Nanobody design against a Flavobacterium T9SS type A sorting domain-containing protein

Target sequence: MNRTQVNTNFYTIYPNPSNNIVNIDLKDQENQPEKRATITGELFDMMGQSKSKVEISNNKATFSVRGLNKGIYVLKIHINDKVESHQIAVE

Starting nanobody, numbered sequentially along the chain: EVQLVESGGGLVQAGGSLRLSCAASGSTFGILIMGWYRQAPGKQRVVVASIINGGIAYYSNSVKGRFTISRDNAKNTVYLQMNSLKPEDTAVYYCWLLRAYDGDYWGQGTQVTVSS

This is the structural model for those sequences.
Amino acid sequence: MNRTQVNTNFYTIYPNPSNNIVNIDLKDQENQPEKRATITGELFDMMGQSKSKVEISNNKATFSVRGLNKGIYVLKIHINDKVESHQIAVE
Amino acid sequence: EVQLVESGGGLVQAGGSLRLSCAASGSTFGILIMGWYRQAPGKQRVVVASIINGGIAYYSNSVKGRFTISRDNAKNTVYLQMNSLKPEDTAVYYCWLLRAYDGDYWGQGTQVTVSS
């Protein structure tokens, strides 16, 4: 079943701000994507450059922001045919 | 497919102001970032400003404090208010966006010329 990408996010992102490791974790056990979904994350800077890619397995992932310039980034989480996005501050 | 249409360029004296607009149409679902780049004659295209769906903006150092980017999410339109213009701001200004599903889109460019 394809869900229209609207205002409901599946994941929470922490810590935010971060200076090292960022966690992607399921926000609510009772609201999760389809079990068979392929779920990936990609981090972009404000110029649109991709800085990190990660696969989200079992509704969890981590990635490093160590060495990235301070500022605001956009994390795209692609869930089959849907996308959710998060703002991440790197300090 | 996304189409970007810029407007608002022109000739202005140093110290003057211009406001650029760019409307996105077509497959506008999943826009992550909208913004403006510029290219002066013989130079590389460089970022001017960008803005995300929460309204948080980025500015290059050369325009910080003089330019303001904003967006109207309902109209998929991004604006660049350019104040205190300098001859060094003379360039073709390109609207740009990053779409989650298929990457970058660029407008045709609008000429901004700042005379001294």
């Amino acid at each position: 079943m394809n869900r229209t990408q609207v205002n409901t996010n599946f994941y929470t992102i922490y810590p935010n701000p971060s200076n090292n490791i960022v966690n992607i974790d399921l926000k609510d056990q009772e609201n999760q994507p389809e079990k068979r979904a392929t779920i990936t994350g990609e981090l972009f800077d404000m110029m649109g450059q991709s800085k990190s890619k990660v696969e989200i397995s079992n509704n969890k992932a981590t990635f490093s922001v160590r060495g990235l310039n301070k500022g605001i980034y956009v994390l795209k989480i692609h869930i089959n045919d849907k996308v959710e996005s998060h703002q991440i501050a790197v300090e | 497919e996304v189409q970007l249409v810029e407007s608002g360029g022109g000739l202005v004296q140093a110290g003057g102001s211009l406001r650029l607009s760019c409307a996105a149409s077509g497959s506008t679902f999943g826009i992550l970032i909208m913004g403006w780049y510029r290219q002066a004659p013989g130079k590389q295209r460089v970022v001017v400003a960008s803005i995300i769906n929460g309204g948080i903006a980025y500015y290059s150092n050369s325009v910080k404090g003089r330019f303001t980017i904003s967006r109207d999410n309902a109209k998929n339109t991004v604006y660049l208010q350019m104040n205190s213009l300098k001859p060094e701001d003379t360039a073709v200004y390109y609207c740009w966006l990053l779409r989650a599903y298929d990457g970058d889109y660029w407008g045709q460019g609008t000429q901004v010329t700042v005379s001294s």

Nothing here was measured: all structures and effects on binding were computational predictions.

Trial 1. The replacement L98F changed a CDR3 leucine that lay against Phe44 of the target. The model suggested that it left affinity lower than before, so the starting design remained the parent sequence. The phenylalanine kept that contact and also reached target Lys76, but binder Ile52 lost target Gln87 and binder Ala100 lost target Val83. The larger ring probably displaced its neighbors.

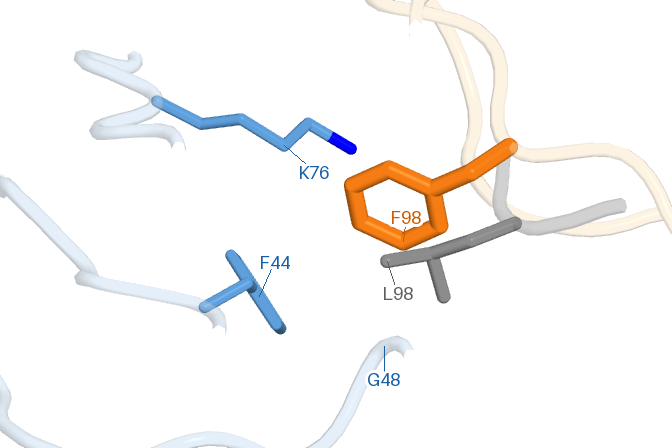
L98F near target Phe44, Gly48 and Lys76, with the old side chain in gray, the new one in orange and target residues in blue. Here and below, any dashes link polar atoms that lie close in one sampled model; a bond that most other predictions lack is treated as absent in the text.

Trial 2. In CDR2, I52N replaced an isoleucine that rested on target Met46 and Gln87. Introducing it increased predicted affinity, and the variant became the parent sequence. The binder shifted its pose: Asn52 and its neighbor Asn53 hydrogen-bonded to target Gln87, and binder Leu32 settled against target Ser85 and Gln87. Framework residues Tyr37 and Trp96 gave up their contacts with target Met47, and Trp96 also left target Gly48. An amide can pair with a glutamine as a hydrocarbon cannot, which may have favored the new arrangement.

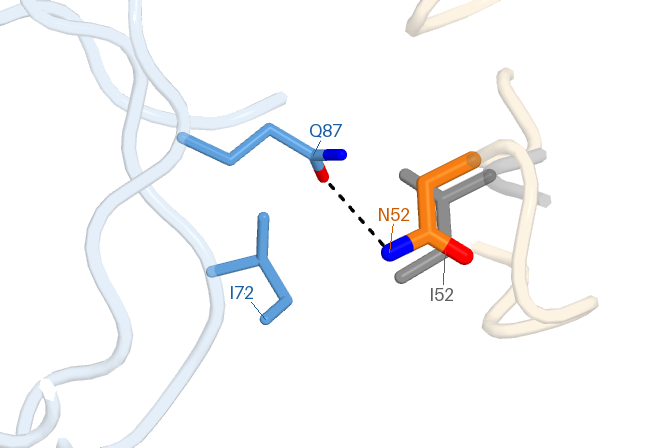
I52N near target Ile72 and Gln87, with the old binder laid onto the new pose.

Trial 3. L32S put a small polar residue in place of the CDR1 leucine that now covered target Ser85 and Gln87. The predicted verdict was strongly destabilizing for binding, and the parent sequence was kept. The variant could not be placed on the target with confidence. Serine was presumably too short and polar to cover this stretch of strand.

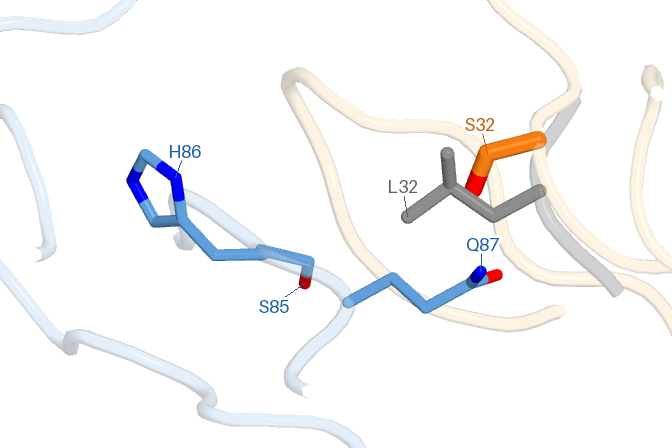
L32S near target Ser85, His86 and Gln87.

Trial 4. A100T changed a CDR3 alanine whose backbone was hydrogen-bonded to the backbone of target Ser85. Predicted binding improved, and the replacement was carried forward. Thr100 preserved the backbone pairing and added hydrogen bonds to target Asn9 and to the Ser85 backbone. Threonine offers a hydroxyl on a branched side chain suited to extended backbones, and it seemed to bridge the target's strand and adjacent loop.

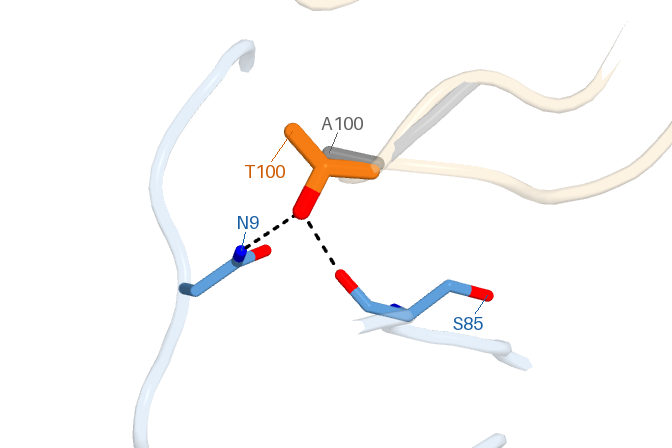
A100T near target Asn9 and Ser85.

Trial 5. L32G removed the CDR1 side chain that lay over target Ser85 and Gln87. The model suggested a much lower affinity than before, and the replacement was dropped. As with serine, no reliable pose emerged. Glycine may also have loosened the loop, but the simplest explanation for both results was the loss of leucine's nonpolar bulk.

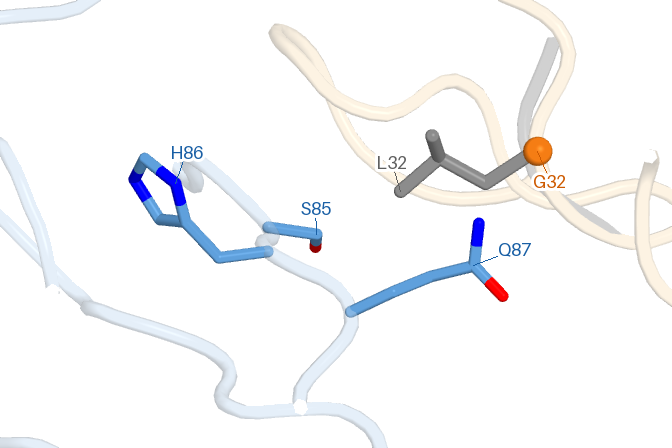
L32G near target Ser85, His86 and Gln87, with the variant laid onto the earlier design's pose.

Trial 6. N52L exchanged the CDR2 asparagine, a hydrogen-bond partner of target Gln87, for a hydrocarbon of similar size. Introducing it sharply decreased predicted affinity, so Asn52 stayed. The leucine leaned on target Met46 and Ile72 instead. Binder Asn53 lost its bond to Gln87 too, while binder Ile33 and Ile56 came away from target Val74 and Ile72, respectively. Since asparagine had outperformed both isoleucine and leucine, polar pairing appeared to matter more here than added hydrophobic contact.

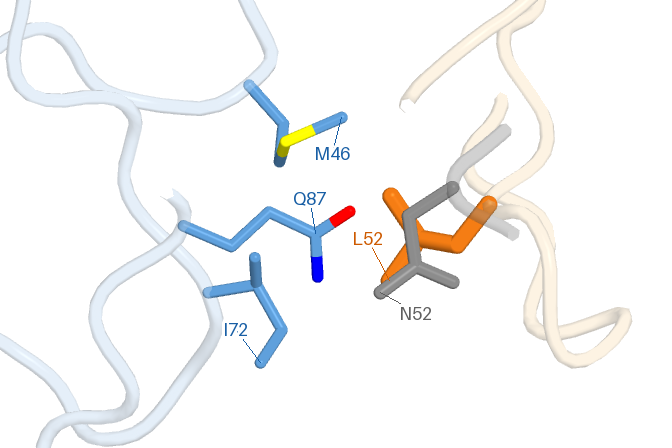
N52L near target Met46, Ile72 and Gln87.

Trial 7. Y101S shortened the CDR3 tyrosine that lay along Asn7, Thr8 and Asn9 in a target loop. It was predicted to be strongly destabilizing for binding and was not retained. The model found no convincing way to dock the variant. Serine still offered a hydroxyl, so the missing feature was probably the ring, with its reach and broad surface.

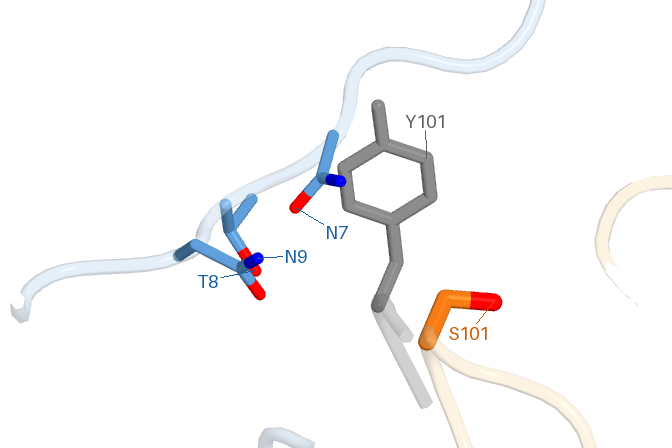
Y101S near target Asn7, Thr8 and Asn9.

Trial 8. G103K added a long, positively charged side chain to a CDR3 glycine that only grazed target Val83. Predicted binding worsened, and the parent sequence stood. Lys103 found no consistent partner. Binder Arg99 lost its hydrogen bond to target Asn7, and binder Thr100 lost the bonds it had added to target Asn9 and the Ser85 backbone. Glycine may have allowed a loop shape that positioned these residues.

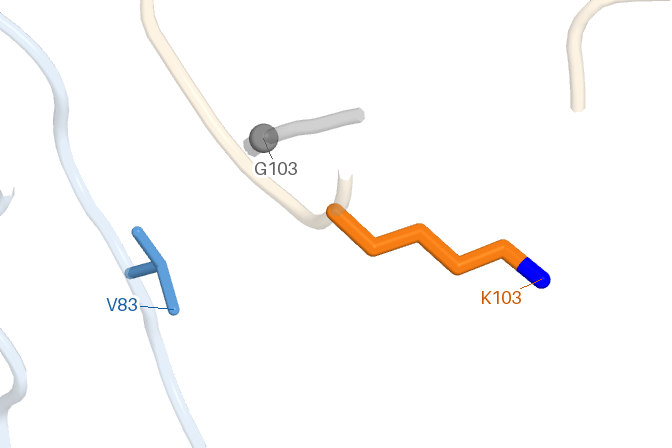
G103K near target Val83.

Trial 9. I56R placed a charge in CDR2 where isoleucine had been in contact with target Ile72. The model suggested that affinity fell far below its previous level, and Ile56 was kept. No trustworthy pose was obtained, leaving no new contacts to interpret. A long, charged arginine was plausibly a poor substitute in a compact contact between nonpolar side chains.

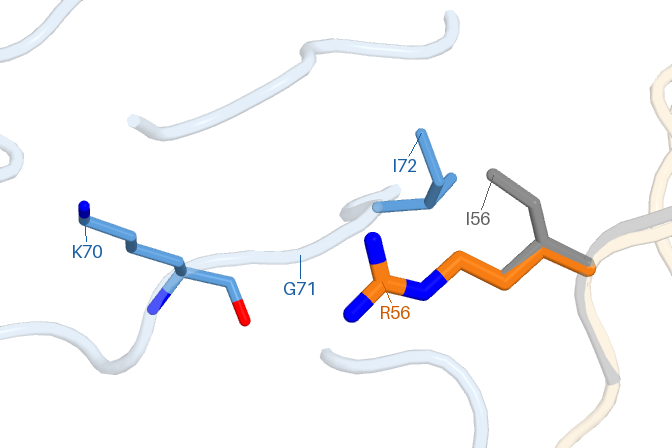
I56R near target Lys70, Gly71 and Ile72, with the variant laid onto the earlier design's pose.

Trial 10. Y101W enlarged the CDR3 ring that spanned target Asn7, Thr8 and Asn9. Introducing it greatly decreased predicted affinity, and the parent sequence was unchanged. Of those residues, tryptophan touched only Asn7. The hydrogen bonds from binder Arg99 to target Asn7, and from binder Thr100 to target Asn9 and the Ser85 backbone, disappeared, although the backbone pairing survived. Aromatic character alone was apparently insufficient, and the wider ring may have pushed CDR3 out of position.

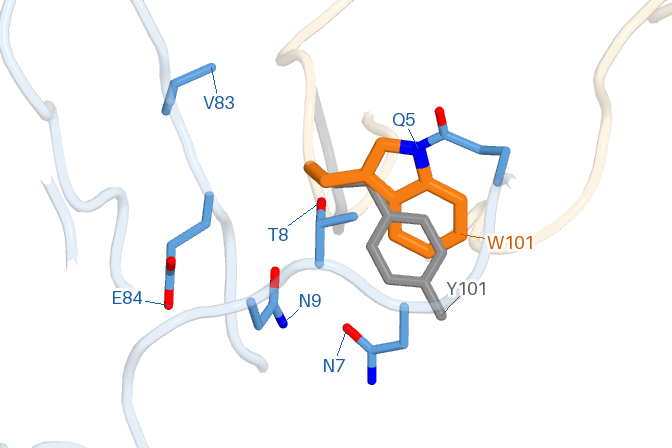
Y101W near target Gln5, Asn7, Thr8, Asn9, Val83 and Glu84.

Trial 11. T100S removed a methyl group from the CDR3 threonine that bonded to target Asn9 and Ser85. The predicted effect on binding was destabilizing, so threonine remained. Ser100 made only the backbone pairing with Ser85, as alanine had. Binder Ile33 also lost target Val74, Arg99 lost target Asn7, and Tyr101 lost target Thr8. A hydroxyl was evidently not enough; threonine's branch probably held it in a useful orientation.

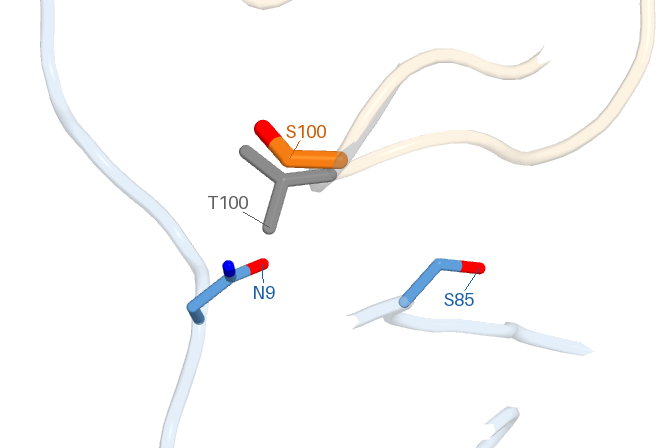
T100S near target Asn9 and Ser85.

Trial 12. L32S was tried again, now with Thr100 in the parent sequence and binder Leu32 still against target Ser85 and Gln87. Predicted binding worsened greatly, and leucine was retained. The pose was again uncertain, suggesting that the added CDR3 hydrogen bonds could not make up for the missing CDR1 contact.

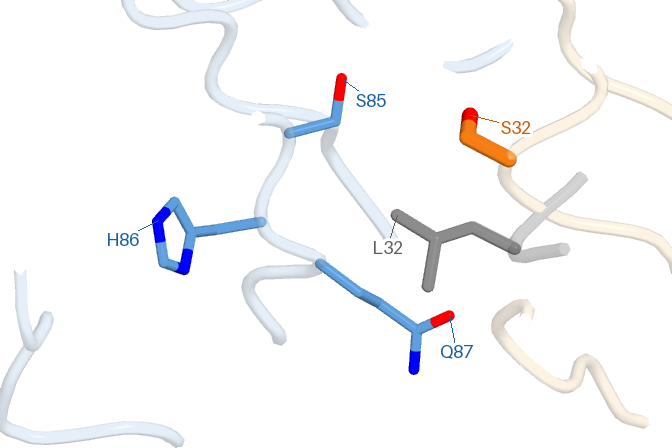
L32S near target Ser85, His86 and Gln87.

Trial 13. Y58E replaced a CDR2 tyrosine that touched target Met46, Met47 and Ile72 and hydrogen-bonded to the Ile72 backbone. The model suggested that it left affinity higher than before, and this variant became the parent sequence. Glu58 stayed against both methionines but let go of Ile72, while binder Ser50 and Asn52 gained packing against Met46. Removing the ring may have let CDR2 fit more closely around that methionine. The glutamate formed no salt bridge, so the contacts did not explain what, if anything, its charge contributed.

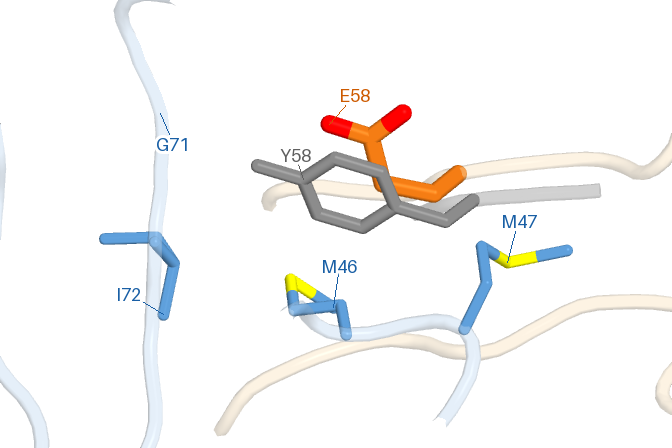
Y58E near target Met46, Met47, Gly71 and Ile72.

Trial 14. Y101H put a smaller, more polar ring in place of the CDR3 tyrosine lying on target Asn7, Thr8 and Asn9. Introducing it decreased predicted affinity, and it was set aside. Histidine merely brushed target Gln5 and Val83, and binder Arg99 lost its bond to target Asn7. The penalty was milder than those of serine and tryptophan against the earlier parent sequence. Together, the results suggested that this loop suited a ring of tyrosine's size and shape.

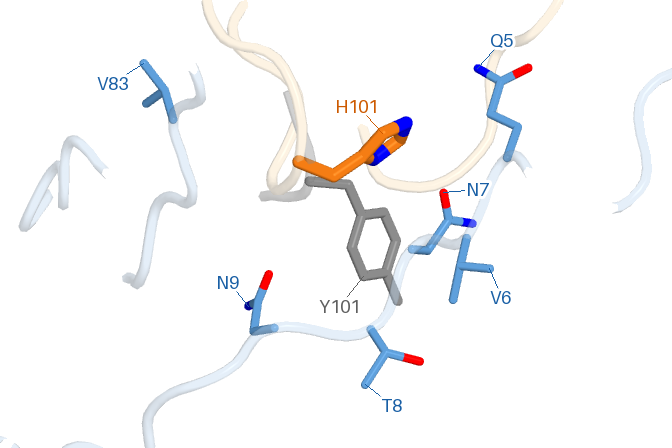
Y101H near target Gln5, Val6, Asn7, Thr8, Asn9 and Val83.

Trial 15. R99H changed the CDR3 arginine that hydrogen-bonded to target Asn7. The predicted verdict was destabilizing for binding, and Arg99 stayed. His99 made only a glancing contact with target Ser85, and binder Ile33 lost target Val74. Histidine can form hydrogen bonds, but it probably lacked the length to reach Asn7.

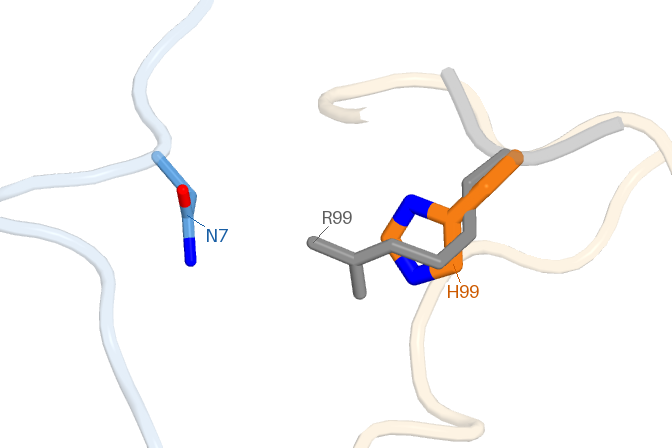
R99H near target Asn7.

Trial 16. I56V trimmed a carbon from the CDR2 isoleucine resting on target Ile72. Predicted binding held at about the same level, and the parent sequence was not replaced. Valine maintained the contact with Ile72. Set beside the arginine result, this suggested that a branched nonpolar side chain mattered more than its exact length.

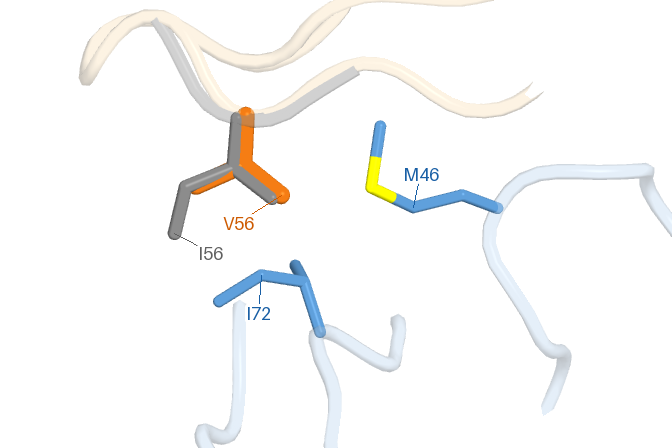
I56V near target Met46 and Ile72.

The best design carried I52N, A100T and Y58E. It was predicted to bind far better than the starting nanobody, and its interface was modelled with confidence.

Final sequence: EVQLVESGGGLVQAGGSLRLSCAASGSTFGILIMGWYRQAPGKQRVVVASINNGGIAEYSNSVKGRFTISRDNAKNTVYLQMNSLKPEDTAVYYCWLLRTYDGDYWGQGTQVTVSS

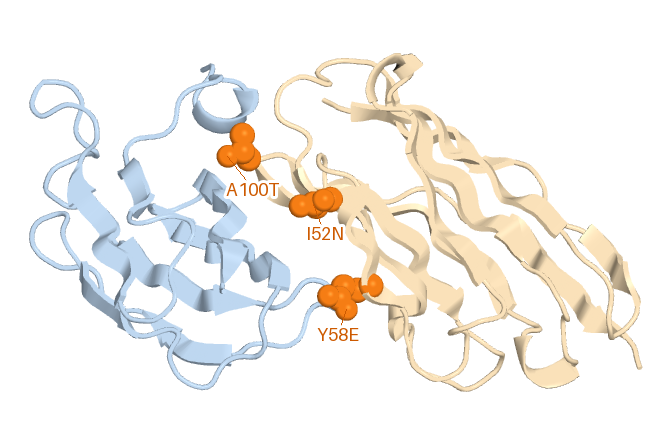
The final complex, with the target in pale blue, the binder in pale orange and the side chains that differ from the start as orange spheres.

Along the target's strand at Ser85 and Gln87, the predictions favored nonpolar cover from binder Leu32 together with hydrogen bonds to Gln87 from binder Asn52 and Asn53. At the target loop from Asn7 to Asn9, they favored a long hydrogen-bond donor at binder position 99, threonine at 100, which also paired with the Ser85 backbone, and tyrosine at 101. Target Ile72 was best served by isoleucine or valine at binder position 56, and beside target Met46 and Met47, glutamate was preferred to tyrosine at 58.

The final model also placed binder Ile33 on target Met46 and Val74, Val47 on target Met47, Ser50 on target Met46, and Leu98 on target Val74, Lys76 and Ser85, with a salt bridge from binder Asp104 to target Lys76. Of these binder positions, only 98 was varied, and only in the original pose, where leucine was preferred to phenylalanine.

The predictions argued most strongly against small residues at binder position 32, leucine at 52, arginine at 56, and serine or tryptophan at 101. They also disfavored histidine at 99 or 101, serine at 100, and lysine in place of Gly103. Overall, they favored side chains that fitted their own patch of the target while preserving their neighbors' hydrogen bonds.